# Mutating a minibinder against a YprB ribonuclease H-like protein

Target, a YprB ribonuclease H-like domain-containing protein from Chloroflexota (possibly one domain of it): MLKTLVFDLETKNLAREVGGWSNIDKLGLAAAVLLHVETGEVLRYVEQDASDLIAQLLKADRVVGFNVVRFDYVVLRPYGLSLNPDLINKSIDILDHLYQYLGFRLSLNNLAEATLNETKSADGIIAVQWFRDGKIDQVLDYCEQDVRVTYRLWEFGRENGHVKYRDRDFRLQRVPVSW

Starting binder, 67 residues: MFSEEELKKIDEISEYVAGLALYTGKSPLSDPGVTEKLVYDFIKKNFPELTEEVLQKVAEEVLKKLQ

Predicted complex (target, then binder):
């Protein structure tokens, strides 16, 4: 039986607070959420659970995410996650996949609005503030929202052979996908 | 025209804001067709302490990095 996880995390710090974007591995893990696609189970993690989170990612047959290869896995490196070819090859990184086809980036919010008619209300900056205020449940809830949006976007693409986005003129466009 | 302190701030903020667009995929600046006005408004909202001259220079630098 395949094990597919949809994954997202939130960081403790902003990039400018750790010396810039060359230091993604210094951002720190505030929270993470996994959705086990085949069972519907949602698993929630905080920093002290990082080893359990990494074990799940390594055991999975597929990991679905948004910019996970260049961002989330780098955040987890100090906690013990190795960026080896096996992990990269089983990862379905929606941002990277679409970038390779289109030659330009699309935000998760653009894709969610165009494909799913969903509007997202917050960004990662507010999650860092929630973490600092000790509001870990709000950080986890925000992270779970992104995981569920990512899941629905991935499933739409699987079922329909494409996803949608709004271009610079706000025209609805389709992009073929084969994940 | 800009002090040394202002130039450092311009570099730091422009690198940070451009990186949000380039490295997260979760910024309104990540999408196609980003205009200088969109960048300006984003920076004004998130860094309200900047003077108008610094703000405009930051927005210009961010847009260059996104091209």
């Amino acid at each position: 039986m395949l094990k597919t996880l949809v994954f997202d995390l939130e960081t403790k710090n902003l990039a400018r607070e750790v010396g810039g974007w060359s230091n993604i591995d210094k951002l720190g893990l505030a929270a993470a959420v996994l959705l086990h696609v085949e069972t519907g189970e949602v698993l929630r993690y905080v920093e002290q659970d990082a080893s359990d989170l990494i074990a799940q990612l390594l055991k999975a047959d597929r990991v679905v995410g948004f910019n996970v290869v260049r961002f989330d896995y780098v955040v987890l490196r100090p906690y013990g996650l190795s960026l080896n070819p096996d992990l990269i090859n089983k990862s379905i990184d929606i941002l990277d996949h679409l970038y390779q086809y289109l030659g330009f980036r699309l935000s998760l919010n653009n894709l969610a609005e165009a494909t799913l008619n969903e509007t997202k209300s917050a960004d990662g900056i507010i999650a860092v503030q929630w973490f600092r205020d000790g509001k870990i449940d709000q950080v986890l809830d925000y992270c779970e929202q992104d995981v569920r949006v990512t899941y629905r976007l991935w499933e739409f693409g699987r079922e329909n052979g494409h996803v949608k986005y709004r271009d610079r003129d706000f025209r609805l466009q389709r992009v073929p996908v084969s994940w | 025209m800009f002090s040394e302190e202002e130039l450092k701030k311009i570099d730091e903020i422009s690198e940070y804001v451009a990186g949000l667009a380039l490295y997260t995929g979760k910024s309104p600046l990540s999408d196609p067709g980003v205009t200088e006005k969109l960048v300006y408004d984003f920076i004004k909202k998130n860094f309200p302490e900047l003077t108008e001259e610094v703000l405009q220079k930051v927005a210009e630098e961010v847009l260059k990095k996104l091209q």

The binder's first helix lies against target W21 and the nearby L14, A15 and R16. The loop after that helix reaches the target's acidic D8 and D146, then follows the target segment from F104 to N110.

All structures and outcomes here are computed predictions, not experimental measurements. Each design mutates the template, meaning the best binder so far, and is compared with it.

## 1. Y16→E/L20→F/Y23→P/P32→M

In this variant, predicted binding is far weaker than in the template. No reliable placement emerges, so only the old contacts offer clues. Binder Y16, L20 and Y23 all rest against target W21, and P32 lies on target F104, L106 and D167. Proline at 23 may also distort the helix, though no single mutation can be blamed.

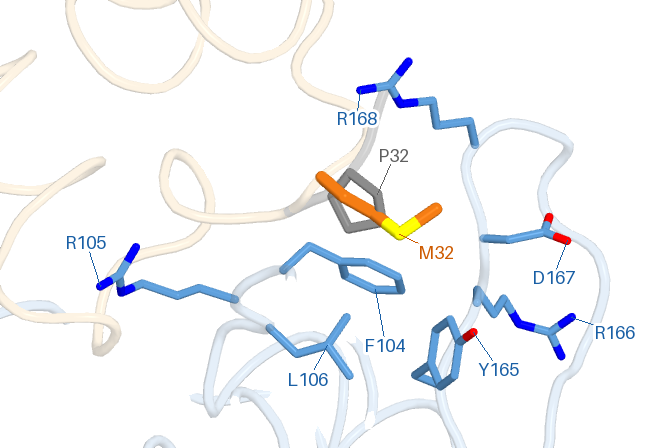
P32→M near target F104, L106 and D167, with the old side chain gray, the new one orange and target residues blue. Dashes in these pictures mark polar contacts in a single prediction; the discussion ignores those that don't recur across predictions.

## 2. L22→W/Y23→A/D31→I

If these mutations are introduced, binding is expected to weaken sharply. The pose becomes uncertain. Alanine removes the ring that Y23 sets against target W21, and isoleucine lacks the carboxylate with which D31 hydrogen-bonds to target S107 and N110. L22 only grazes target R105.

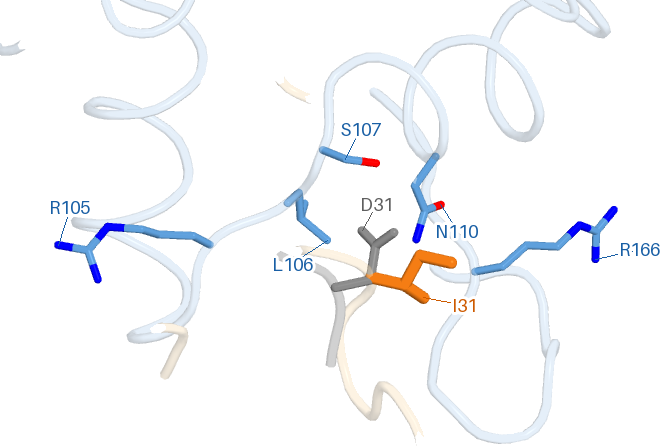
D31→I with target L106, S107 and N110.

## 3. G25→E/S27→Y/S30→A

For this variant, modelled binding deteriorates. Yet new contacts form: in the binder loop, E25 makes a salt bridge to target R105, and Y27 hydrogen-bonds to the backbone of target G124 and I125. Meanwhile, binder positions 30 and 31 both lose their packing against target S107. Those losses may outweigh the gains.

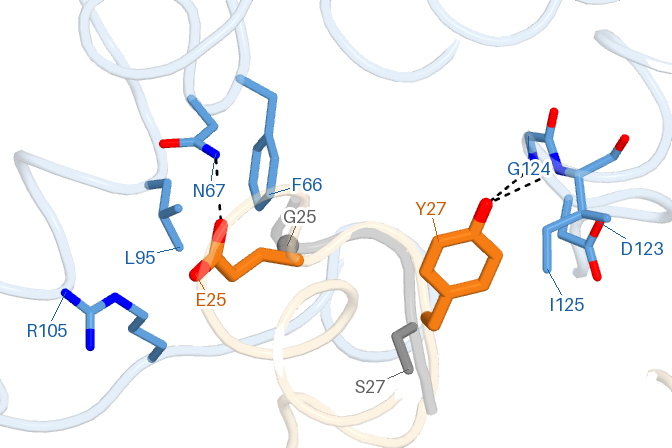
G25→E/S27→Y among target N67, L95, R105, D123, G124 and I125.

## 4. A21→H/L22→E/T24→F/S30→D

This variant's predicted engagement with the target fades greatly. Its position on the target is unresolved. In the template, A21 and L22 just brush target R105, while the loop residues T24 and S30 sit against target W21 and S107, respectively. Added bulk or charge may fit poorly, but the cause is unclear.

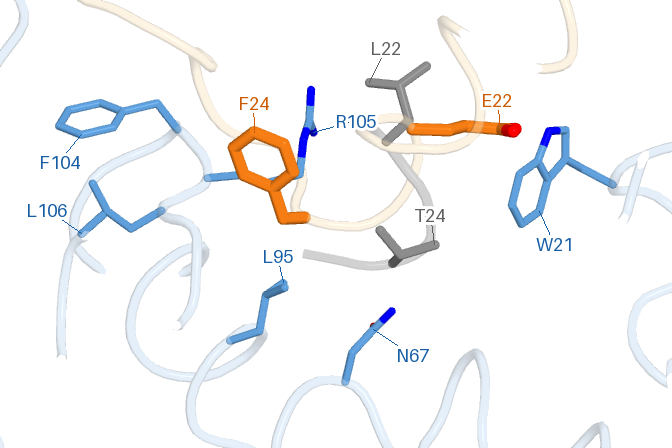
T24→F/L22→E, laid onto the template's pose, near target W21, N67 and R105.

## 5. T24→I/K26→Y/P32→D

With these mutations, computed binding falls far below the template's. No dependable pose results. Tyrosine cannot keep the salt bridges from binder K26 to target D8 and D146. Aspartate at 32 puts a charge where proline meets target F104, L106 and the acidic D167, plausibly a poor match.

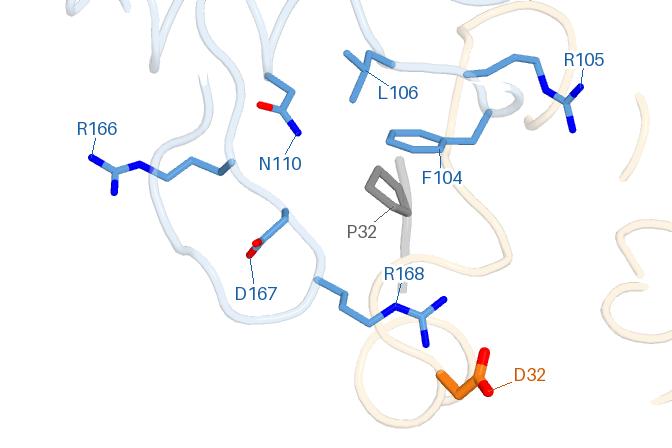
P32→D, laid onto the template's pose, beside target F104, L106 and D167.

## 6. L20→S/Y23→F/S30→N/F47→L

In this variant, the modelled interaction is much weaker than in the template. The complex is too uncertain to inspect. Serine offers target W21 less nonpolar surface than binder L20 does, whereas F23 keeps its ring. S30→N alters the contact with target S107, and F47 has only a marginal contact, with target R16, to lose.

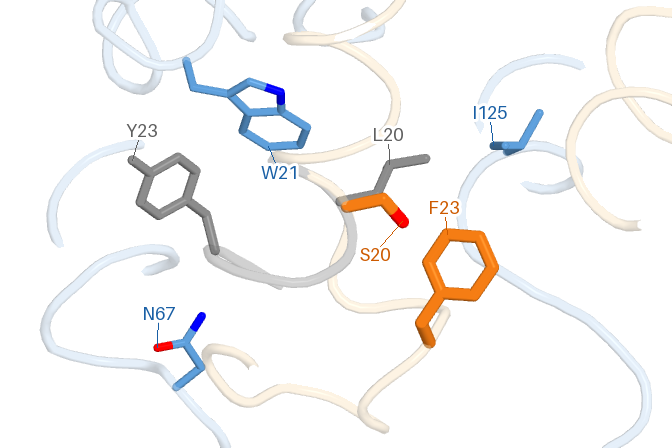
Y23→F/L20→S, laid onto the template's pose, with target W21, N67 and I125.

## 7. Y16→F/K26→E/D31→S

If the binder takes these mutations, predicted binding drops steeply. Again there is no trustworthy pose. F16 keeps the ring that lies along target L14, A15, R16 and W21. E26 reverses the charge facing target D8 and D146, and S31 shortens a hydrogen-bonding partner of target S107 and N110. Their effects cannot be separated.

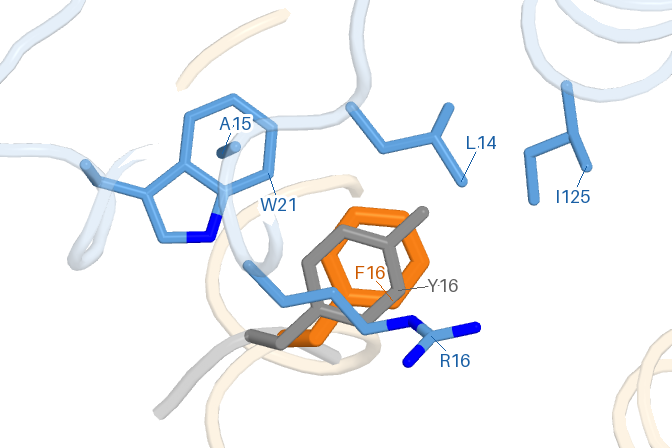
Y16→F near target L14, A15, R16 and W21.

## 8. E15→A/L20→K/S30→F

For this variant, binding is predicted to worsen. Its placement is unreliable. Binder E15 bonds to target W21 through its backbone, which alanine could also do. K20 brings charge to a nonpolar contact with the same tryptophan, and F30 adds a large ring near target S107.

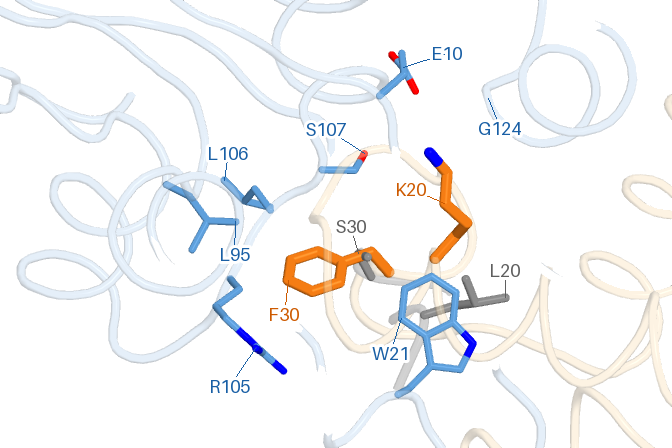
S30→F/L20→K with target W21, L106, S107 and G124.

## 9. Y16→E/L20→Y/S30→F/D31→I

This variant's modelled engagement intensifies greatly, and it becomes the template. On the binder helix, E16 gives up tyrosine's contact with target W21 but forms a salt bridge to target R16 and hydrogen bonds to the backbone of target A15 and R16. Y20 covers target W21 and reaches G124.

In the loop, F30 spreads over target N109, N110, E113 and R166. I31 bonds through its backbone to target S107 and N110, so these partners do not need an aspartate. Binder K26 loses its bridge to target D146 and now meets F66.

Y16→E, D31→I and S30→F each appear in an earlier, unsuccessful design. Their value may depend on their companions, and L20→Y cannot be credited alone.

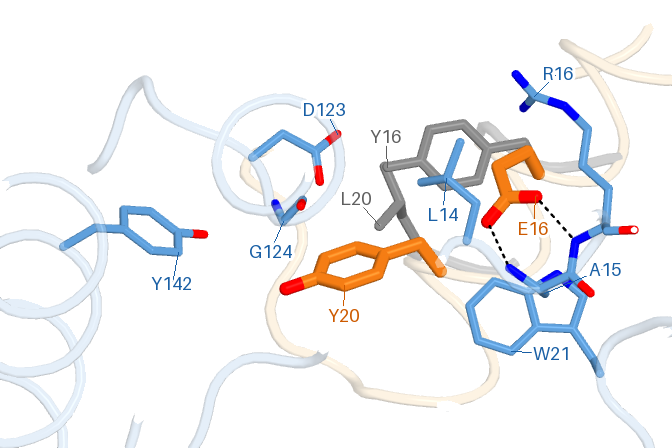
Y16→E/L20→Y near target A15, R16, W21 and G124, with the old binder laid onto the new pose.

## 10. P28→E/F30→L/T35→Y/F42→Y

With these mutations, predicted binding declines from the new template. Binder L30 touches target S107 instead of the broad patch that phenylalanine covers. E28 loses proline's backbone hydrogen bond to target N109 and brings its negative charge close to target D123. Y35 stays on target F170, and Y42 adds a hydrogen bond to D123, apparently too little to compensate.

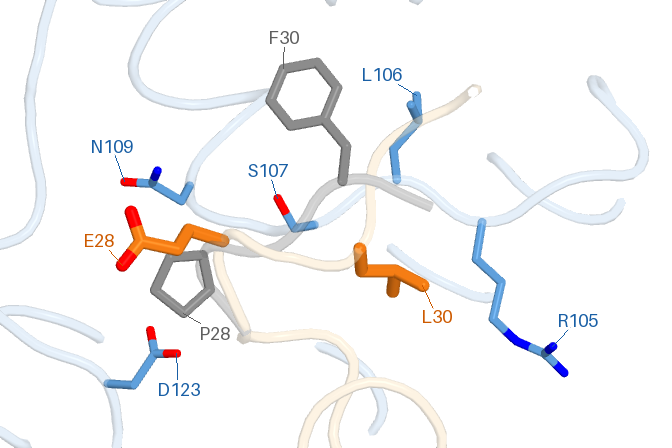
F30→L/P28→E near target S107, N109 and D123, with the old binder laid onto the new pose.

## 11. L22→W/Y23→A/P32→A

In this variant, computed binding is far weaker than in the template. Binder W22 and A23 retain the contacts of the residues they replace. A32 keeps target D167 but loses L106, R168 and the backbone bond to N110. Binder K26 also loses its bonds to target F66 and D72, and P28 its bond to target N109, suggesting that the loop shifts.

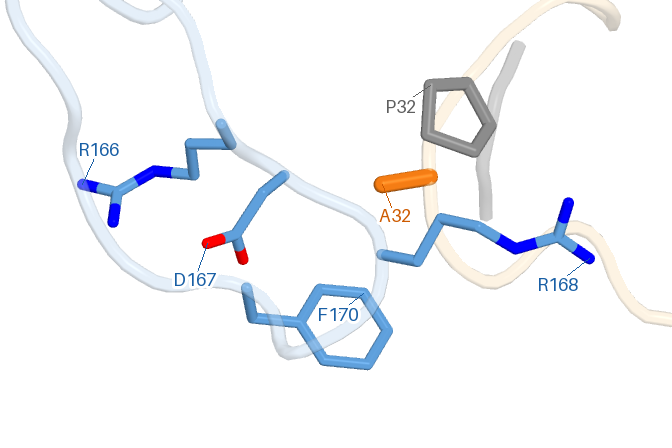
P32→A beside target R166, D167 and R168, with the old binder laid onto the new pose.

## 12. E12→K/K26→Y/P28→A/F30→K

If these mutations are made, binding is expected to weaken greatly. No pose can be trusted. The set removes binder K26's salt bridges to target D8 and D72, the P28 ring against target A122 and D123, and the broad aromatic contact of F30. E12 is peripheral, scarcely reaching target R16.

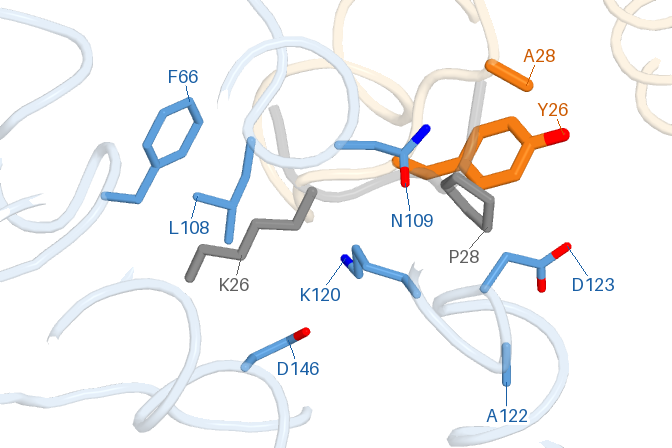
K26→Y/P28→A among target F66, N109, A122 and D123.

## 13. Y20→V/L22→I/K26→R/P32→L

For this variant, modelled binding deteriorates sharply. Binder R26 preserves the salt bridges to target D8 and D72 but loses F66 and K120. V20 trades target G124 for I125, and I22 loses the backbone bond to target R105. L32 reaches more nonpolar surface, including target F104, yet drops its backbone bond to N110. Keeping charge and adding packing do not suffice here.

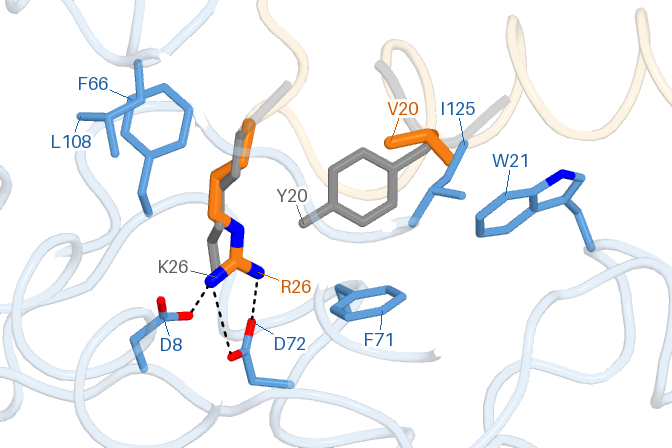
K26→R/Y20→V with target D8, W21, F66, D72 and I125.

## 14. E16→I/L22→W/S27→D

This variant's predicted engagement falls away steeply. Its pose is indeterminate. Isoleucine cannot reproduce binder E16's salt bridge or side-chain hydrogen bonds at target A15 and R16, a plausible cost. W22 adds bulk near target R105, and D27 adds charge where serine only skims target N109.

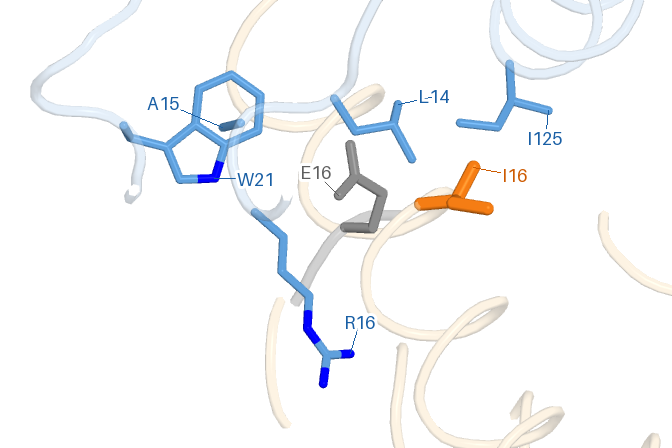
E16→I near target L14, A15 and R16.

## 15. Y20→F/Y23→A/S27→D

With these mutations, predicted binding is far below the template's. Binder F20 and A23 still touch target W21, and add I125 and F71, respectively. D27 bonds to the backbone of target G124 but sits close to the like-charged D123. As in design 11, binder K26 and P28 lose bonds to target F66, D72 and N109. Repulsion and a displaced loop may both contribute.

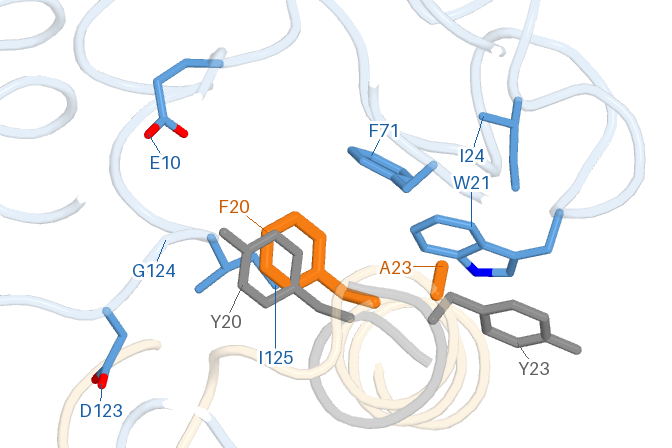
Y23→A/Y20→F among target W21, F71, G124 and I125.

## 16. E15→Q/K26→D/F42→H

In this variant, predicted binding is stronger than in the template, and the mutations are kept. Binder D26 gives up lysine's salt bridges. It instead lies against target G124 and Y142, with a backbone-to-backbone bond to the first and a hydrogen bond to the second. It also sits near the target's acidic D8, E10 and D146, so simple charge matching does not explain the gain.

Binder Q15 keeps the backbone bond to target W21, and H42 makes only light contact with target D123 and I125. Binder Y20 extends to target L14 and I125, T24 regains target W21, and G25 loses its bond to target L108. The loop may be better seated, though no mutation is isolated.

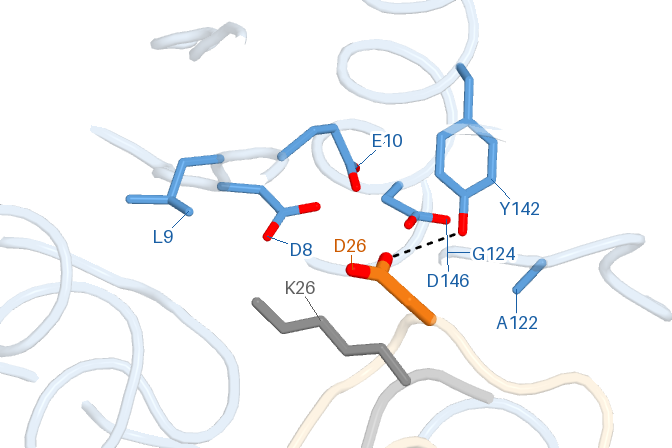
K26→D with target D8, E10, G124, Y142 and D146.

## The resulting binder

Design 16 is the best overall, with a confidently modelled interface and far better predicted binding than the start. It carries E15→Q/Y16→E/L20→Y/K26→D/S30→F/D31→I/F42→H.

Final sequence: MFSEEELKKIDEISQEVAGYALYTGDSPLFIPGVTEKLVYDHIKKNFPELTEEVLQKVAEEVLKKLQ

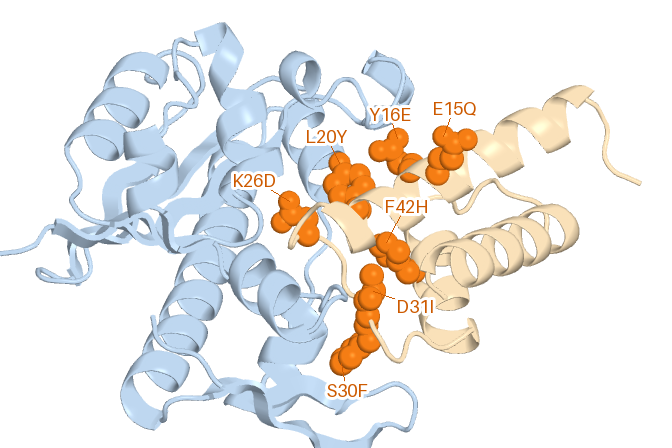
The final complex, target pale blue and binder pale orange, with side chains that differ from the start as orange spheres.

## What this target wants

The predictions favor combinations, since no mutation is tested alone. On the binder's first helix, they favor glutamate at 16 to hydrogen-bond with the backbone of target A15 and R16, and tyrosines at 20 and 23 against target W21. The small T24 just beyond meets target W21 and F71.

In the binder loop, they favor aspartate at 26 reaching target G124 and Y142, although glutamate there belongs to a failed set on the starting binder. A phenyl ring at 30 covers target N109, N110 and E113. P28, L29, I31 and P32 supply backbone hydrogen bonds along target S107, N109 and N110. Farther on, binder K45 and N46 provide polar partners for target D123.

The predictions argue against replacing binder L22, Y23, P28 or P32, exchanging the rings at 20 and 30 for nonaromatic side chains, or placing acids at 27 or 28 beside target D123. Each appears only in losing combinations, so these are cautions rather than isolated effects.